# Reading a nanobody interface on ribosomal protein bS6

The surface this nanobody covers takes in one side of a helix, the loop that follows it and the adjoining β-strands. It belongs to the small ribosomal subunit protein bS6 from a candidate division WOR-3 bacterium. All structures and outcomes here are computed, so a model's prediction decides each answer and nothing is assayed.

Target sequence: MKKYELAVIIDGNLNEESVNKIRQELTENLTGYGATVTETKIERRAFAYPIRKQREGTYLFINFYAPPTTPENLRRDLLHREELLRIAIFRLPEKNAAQTNENEKTTSVPSV

Starting nanobody: EVQLVESGGGLVQAGGSLRLSCVASGIISPNSQLAWYRQPPGNERDWVATIYRGNAVYADSVKGRFTVSRDNAKNTLYLQMNSLEPEDTATYYCWDVVNDIWGQGTLVTVSS

Residues are numbered sequentially along each chain, without an antibody numbering scheme. Every mutation is in the nanobody, and each mutant is made from and compared with the baseline, the best design up to that point.

## CDR2 and CDR3 along the target's strands

Val57 in CDR2 rests against the target's Thr36 and Tyr65. What is the expected effect of Val57Phe on binding?

Prediction: Binding is expected to diminish greatly. The mutant has no reliable pose, so its contacts are unknown. An aromatic ring may be too bulky for the space that valine fills.

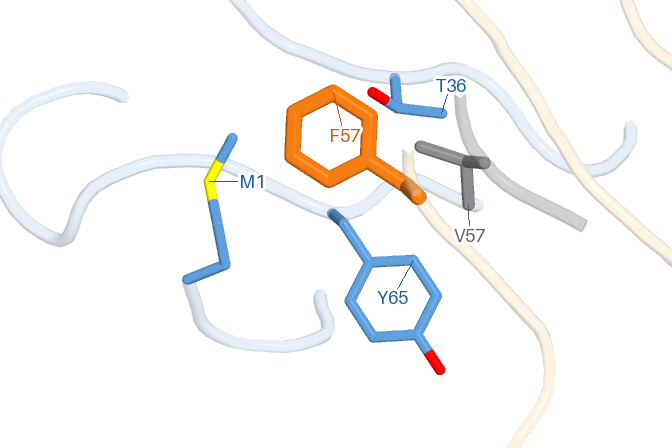
Val57Phe near target Met1, Thr36 and Tyr65, with the old side chain gray, the new one orange and target residues blue. The close-ups each come from a single predicted structure, whose polar contacts are dashed; the text follows the consensus of the predictions, so the two can differ.

Val97 in CDR3 touches the target's Val37, and its backbone hydrogen-bonds to target Arg23. Is Val97Ala a stronger or weaker binder than the baseline?

Prediction: Much weaker in the model, with no dependable placement. Alanine could still make the backbone bond, so the likelier cost is losing the two methyl groups that reach toward Val37.

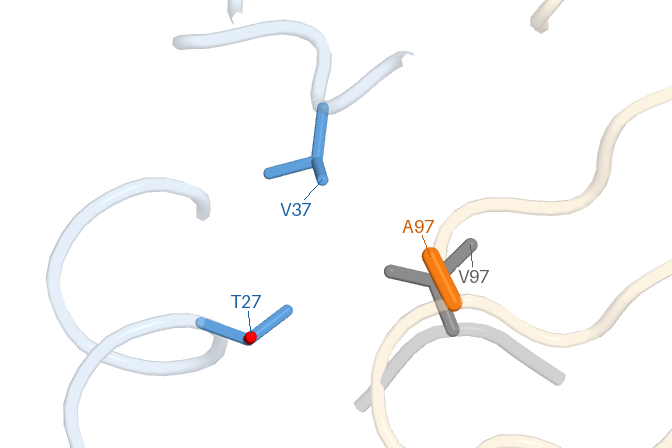
Val97Ala with target Thr27 and Val37.

What is the verdict on Val57Leu, at the CDR2 contact with the target's Thr36 and Tyr65?

Prediction: Strongly unfavourable, with weaker binding expected and no trustworthy pose. Leucine is hydrophobic like valine but longer, and it branches farther from the backbone. Shape therefore seems to matter here.

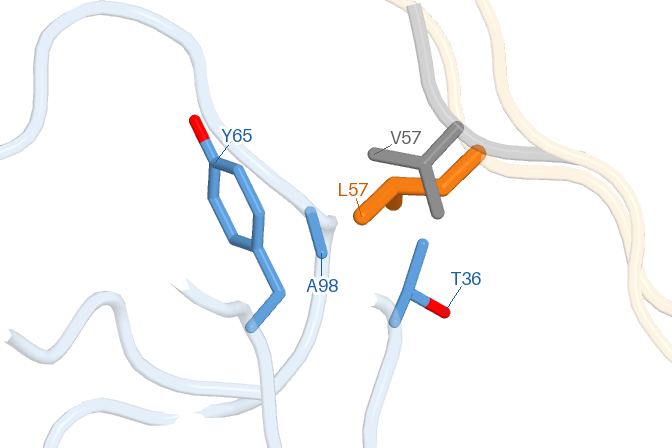
Val57Leu with target Thr36, Tyr65 and Ala98.

Thr50 in CDR2 lies against the target's Thr36 and hydrogen-bonds to the backbone of target Val37. How is Thr50Asp expected to affect binding?

Prediction: It should weaken binding sharply, and the model cannot place the mutant with confidence. Aspartate lacks threonine's hydroxyl donor and methyl group, and its charge may be costly to bury against the strand.

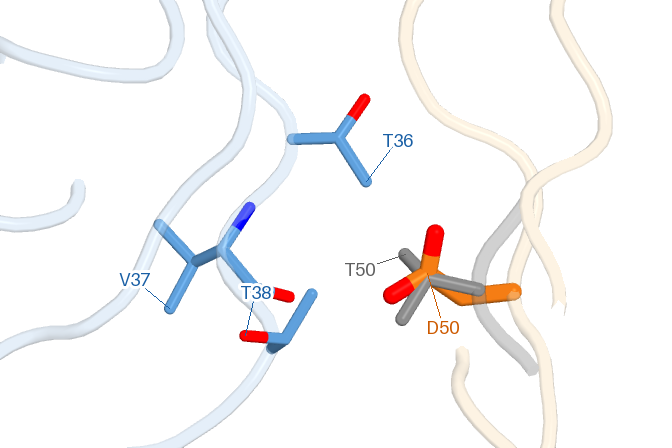
Thr50Asp overlaid on the baseline pose, with target Thr36, Val37 and Thr38.

## CDR3 on the helix and CDR2 beside it

Val98 in CDR3 touches Glu28 on the target's helix and makes a backbone hydrogen bond to target Arg23. Does Val98Thr bind more strongly or more weakly than the baseline?

Prediction: Far more weakly, according to the model, which finds no credible pose. Threonine has nearly valine's shape but trades a methyl for a hydroxyl, suggesting that this spot prefers a nonpolar surface.

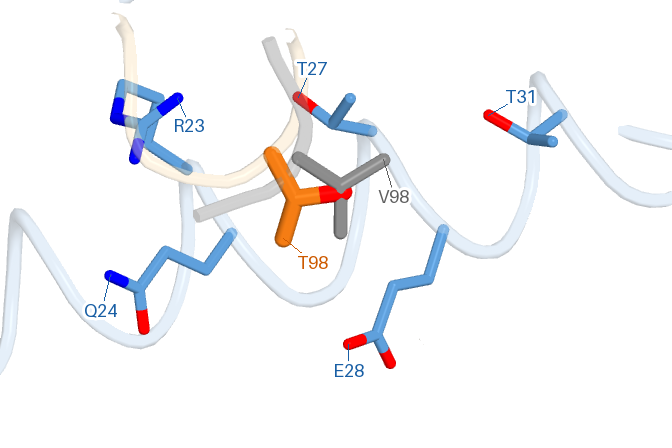
Val98Thr with target Arg23, Gln24, Thr27, Glu28 and Thr31.

What is the verdict on Val98Leu, which replaces the same valine beside the target's Arg23 and Glu28?

Prediction: Favourable, as modelled binding improves. Leu98 keeps both contacts and also reaches the target's Gln24 and Thr27. These helix residues are polar, but their carbon atoms probably offer a surface that a longer aliphatic side chain covers better. Val98Leu joins the baseline.

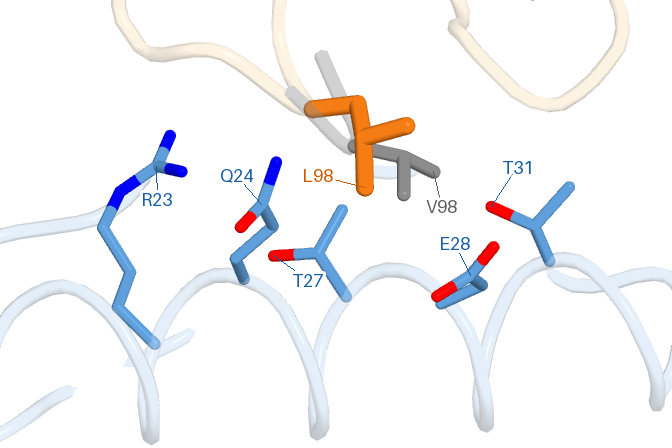
Val98Leu with target Arg23, Gln24, Thr27, Glu28 and Thr31.

Thr50 still touches the target's Thr36 and bonds to the backbone of target Val37. What effect is expected from Thr50Leu?

Prediction: A large drop in expected binding, without a reliable pose. Leucine adds bulk and cannot make a side-chain hydrogen bond. Taken with the aspartate result, this suggests a need for a small, neutral, polar residue.

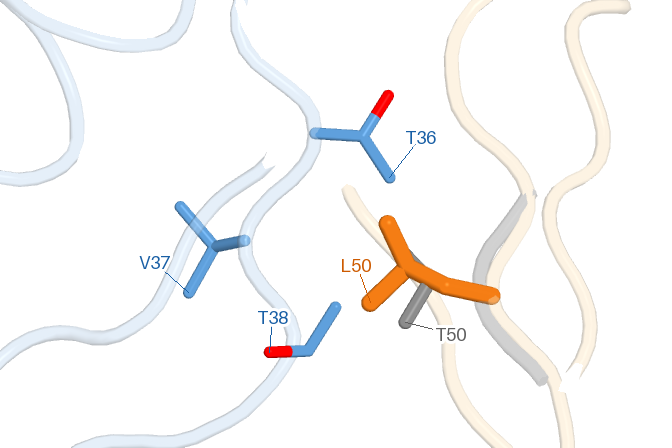
Thr50Leu overlaid on the baseline pose, with target Thr36, Val37 and Thr38.

Tyr52 in CDR2 leans on the target's Thr31, near the end of the helix. Is Tyr52Leu stronger or weaker than the baseline?

Prediction: Stronger in the model. Leu52 retains the Thr31 contact and adds one with Gly34 in the target's loop. Glycine has no side chain, so leucine may settle close to the backbone there more easily than a rigid ring can. The gain comes even though the nanobody's Asn31 loses a hydrogen bond to target Glu28. The baseline now carries Tyr52Leu + Val98Leu.

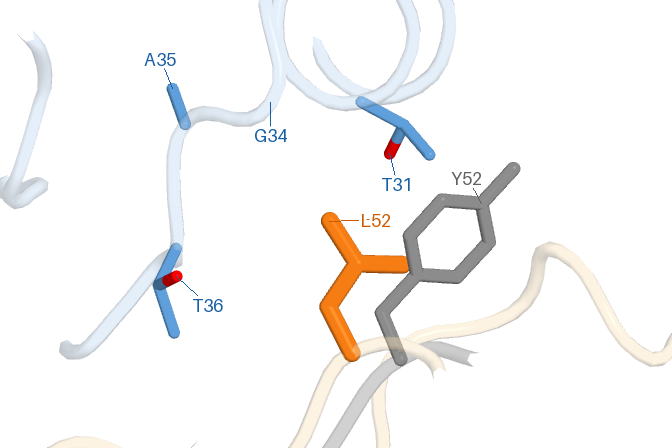
Tyr52Leu with target Thr31, Gly34, Ala35 and Thr36.

Asp100 in CDR3 forms a salt bridge with the target's Arg23 in the starting design, but only grazes it in the current baseline. What is the verdict on Asp100Lys?

Prediction: Very unfavourable for predicted binding, and the pose becomes uncertain. Lysine would bring a positive charge near the arginine. Repulsion is a plausible cause, since charges act even without close contact.

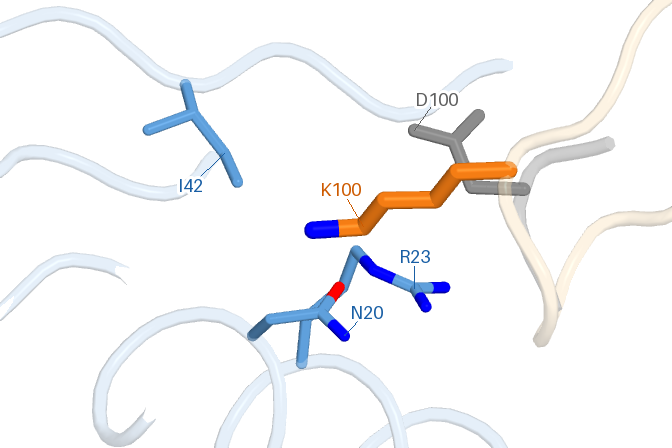
Asp100Lys overlaid on the baseline pose, with target Asn20, Arg23 and Ile42.

Leu52 touches the target's Thr31 and Gly34. What should Leu52Ile do to binding?

Prediction: It is expected to reduce binding greatly. Ile52 keeps the Thr31 contact but loses Gly34. Isoleucine branches closer to the backbone than leucine and may not reach the loop in the same way, although one lost contact hardly explains so large a fall.

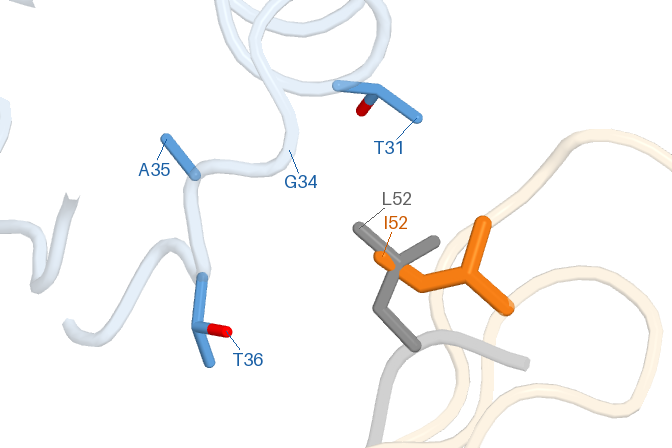
Leu52Ile with target Thr31, Gly34, Ala35 and Thr36.

## The helix face and the patch around target Tyr65

Leu98 covers the target's Gln24, Thr27 and Glu28, while its backbone bonds to target Arg23. Is Leu98Asp stronger or weaker than the baseline?

Prediction: Far weaker by computation, with no convincing pose. Aspartate removes most of the nonpolar surface and would put a negative charge near Glu28, and both changes probably hurt.

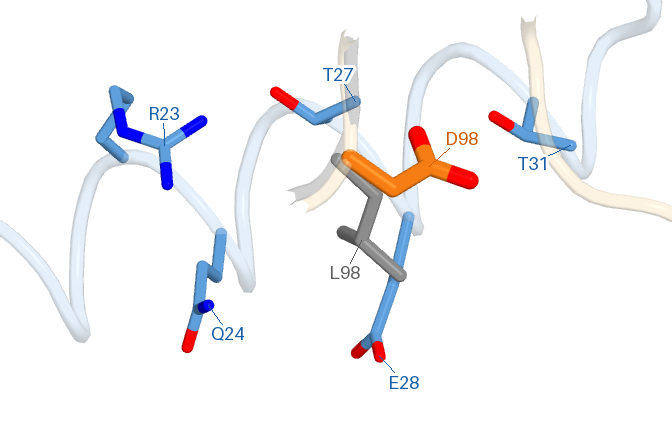
Leu98Asp overlaid on the baseline pose, with target Arg23, Gln24, Thr27, Glu28 and Thr31.

What is the verdict on Leu98Gln, replacing the leucine that spans the target's Gln24, Thr27 and Glu28?

Prediction: Unfavourable, with much weaker modelled binding. Gln98 keeps the backbone bond to Arg23 and the Glu28 contact, and it hydrogen-bonds to the backbone of Gln24. However, it no longer packs against Gln24 or Thr27. The new bond apparently cannot repay the loss of nonpolar contact.

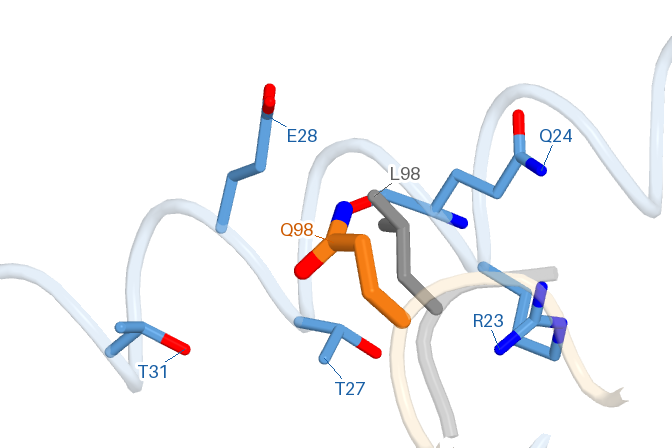
Leu98Gln with target Arg23, Gln24, Thr27, Glu28 and Thr31.

Val57 still sits against the target's Thr36 and Tyr65. What is the expected effect of Val57Leu on a baseline that contains Tyr52Leu + Val98Leu?

Prediction: Binding is again expected to fall steeply, and no dependable pose emerges. The same result in two backgrounds suggests that the poor fit is local to position 57.

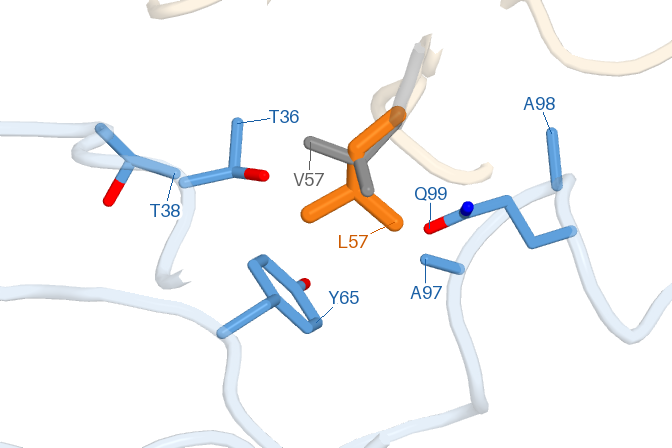
Val57Leu overlaid on the baseline pose, with nearby target residues including Thr36, Thr38 and Tyr65.

Leu98 lies across the target's Gln24, Thr27 and Glu28 and bonds to target Arg23 through its backbone. Does Leu98Ile bind more strongly or more weakly than the baseline?

Prediction: More strongly in the model. Ile98 preserves all of these contacts and extends to target Thr31, while the nanobody's Val97 gains a contact with Thr27. Isoleucine combines leucine's size with valine's branching, which may seat CDR3 more snugly along the helix. The same swap fares badly at position 52, so these isomers need judging site by site. Ile98 is carried forward with Leu52.

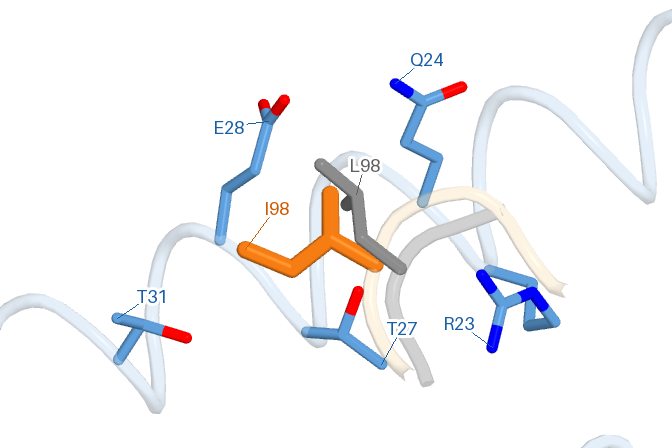
Leu98Ile with target Arg23, Gln24, Thr27, Glu28 and Thr31.

What is the verdict on Val57His, where valine meets the target's Thr36 and Tyr65?

Prediction: Highly unfavourable for expected binding, with no reliable placement. Histidine, phenylalanine and leucine differ in polarity, but all are larger than valine and lack its branch at the β-carbon. Either feature could explain their shared result.

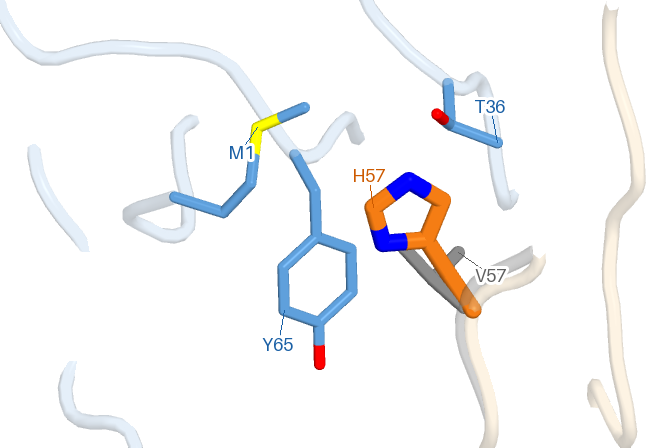
Val57His overlaid on the baseline pose, with target Met1, Thr36 and Tyr65.

Ile98 contacts the target's Gln24, Thr27, Glu28 and Thr31, and its backbone bonds to target Arg23. How is Ile98Asn expected to change binding?

Prediction: A large loss is expected. Asn98 touches Thr27 and hydrogen-bonds to Thr31, but the Arg23 bond and the Gln24 and Glu28 contacts disappear. The nanobody's Val97 also loses Thr27. As with glutamine, a new hydrogen bond seems a poor substitute for broad nonpolar packing.

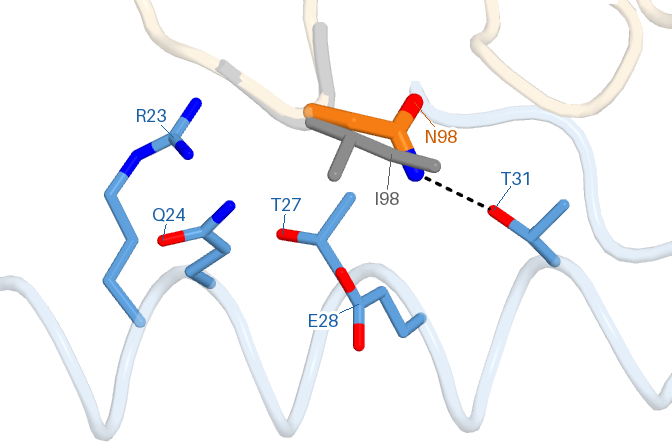
Ile98Asn with target Arg23, Gln24, Thr27, Glu28 and Thr31.

Is Ile98Pro, replacing the isoleucine that runs along the target's helix from Arg23 to Thr31, stronger or weaker than the baseline?

Prediction: Much weaker in the model. Pro98 keeps the backbone bond to Arg23 but packs only against Thr27, which the nanobody's Val97 stops touching. Proline is nonpolar, yet its ring probably lacks the reach to cover the helix and may also constrain CDR3.

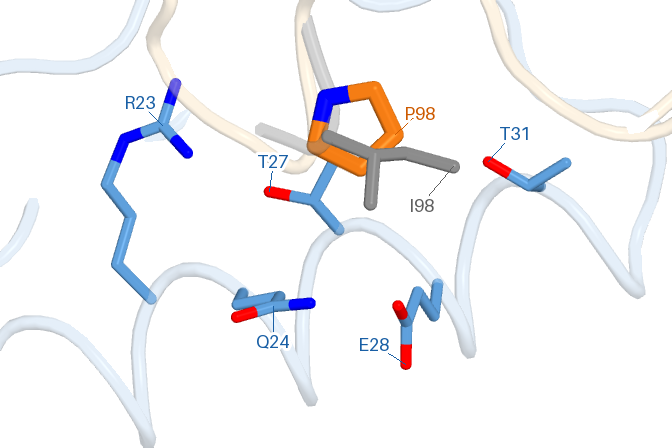
Ile98Pro with target Arg23, Gln24, Thr27, Glu28 and Thr31.

## The loop between helix and strand

Leu52 rests on the target's Thr31 and Gly34. What is the verdict on Leu52Asp?

Prediction: Unfavourable, with a large decline in computed binding. Asp52 loses both contacts and merely brushes target Ala35. The nanobody's Gln33 trades its hydrogen bond to Thr31 for simple packing and stops packing against target Val37, while Val97 in CDR3 loses Thr27. A short, charged side chain seems to fit this uncharged corner poorly and to unsettle neighbouring contacts.

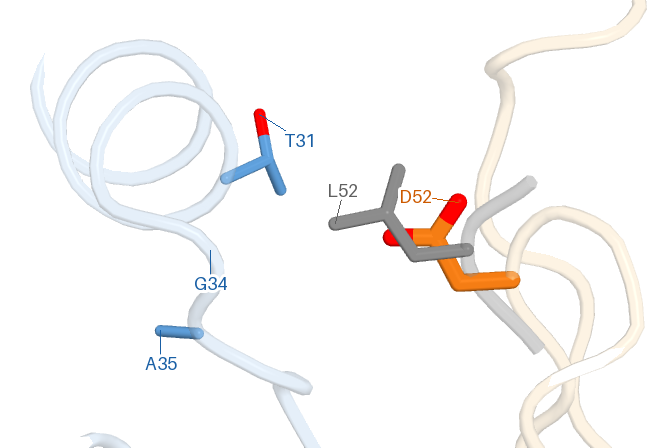
Leu52Asp with target Thr31, Gly34 and Ala35.

Gln33 in CDR1 hydrogen-bonds to the target's Thr31 and to the backbone of its Ala35 and Val37, while lying against Thr36 and Val37. What is the expected effect of Gln33Glu?

Prediction: Binding is expected to weaken greatly, and the model offers no trustworthy pose. Glutamate has almost the same shape but lacks the amide's hydrogen-bond donor. It probably cannot sustain this network and would bring a charge into a closely packed site.

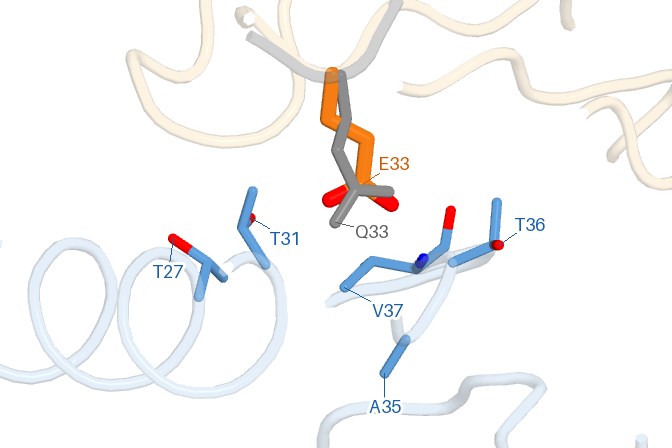
Gln33Glu overlaid on the baseline pose, with target Thr27, Thr31, Ala35, Thr36 and Val37.

## The whole interface

The best design overall is Tyr52Leu + Val98Ile, with position 98 reached by way of leucine. It is predicted to bind far better than the starting nanobody, and its interface is modelled with confidence.

Final nanobody: EVQLVESGGGLVQAGGSLRLSCVASGIISPNSQLAWYRQPPGNERDWVATILRGNAVYADSVKGRFTVSRDNAKNTLYLQMNSLEPEDTATYYCWDVINDIWGQGTLVTVSS

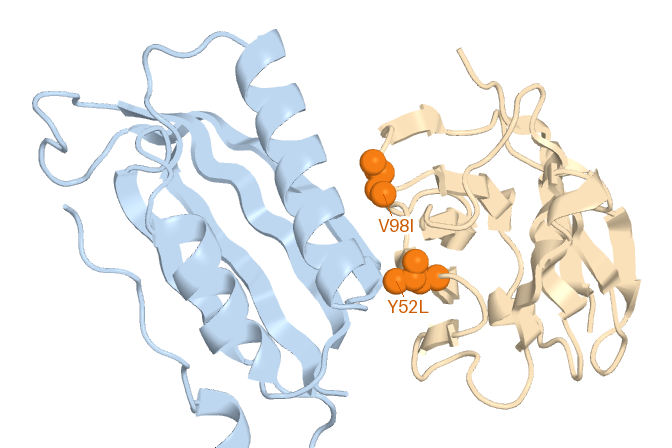
The final complex, with the target pale blue, the nanobody pale orange and side chains that differ from the start shown as orange spheres.

On the target's helix, the predictions favor branched aliphatic side chains from CDR3. Isoleucine does best among the residues tried at nanobody position 98, covering target Gln24, Thr27, Glu28 and Thr31. Val97 beside it spans target Thr27 and Val37, and both residues bond to Arg23 through their backbones. At position 52, leucine is preferred for reaching target Thr31 and Gly34.

Along the target's loop and strands, the predictions favor the starting residues: Gln33 and Thr50 as neutral hydrogen-bonding partners for the backbone, and compact Val57 against target Thr36 and Tyr65. The nanobody's Tyr37, Trp47 and Trp95 also gather around target Thr38, although no mutant tests them.

The predictions argue against polar residues or proline at 98, alanine at 97, isoleucine or aspartate at 52, larger residues at 57, aspartate or leucine at 50, glutamate at 33, and lysine at 100 near the target's Arg23. Overall, they favor closely fitted nonpolar contact on the helix, with the neutral hydrogen bonds to the strand left intact.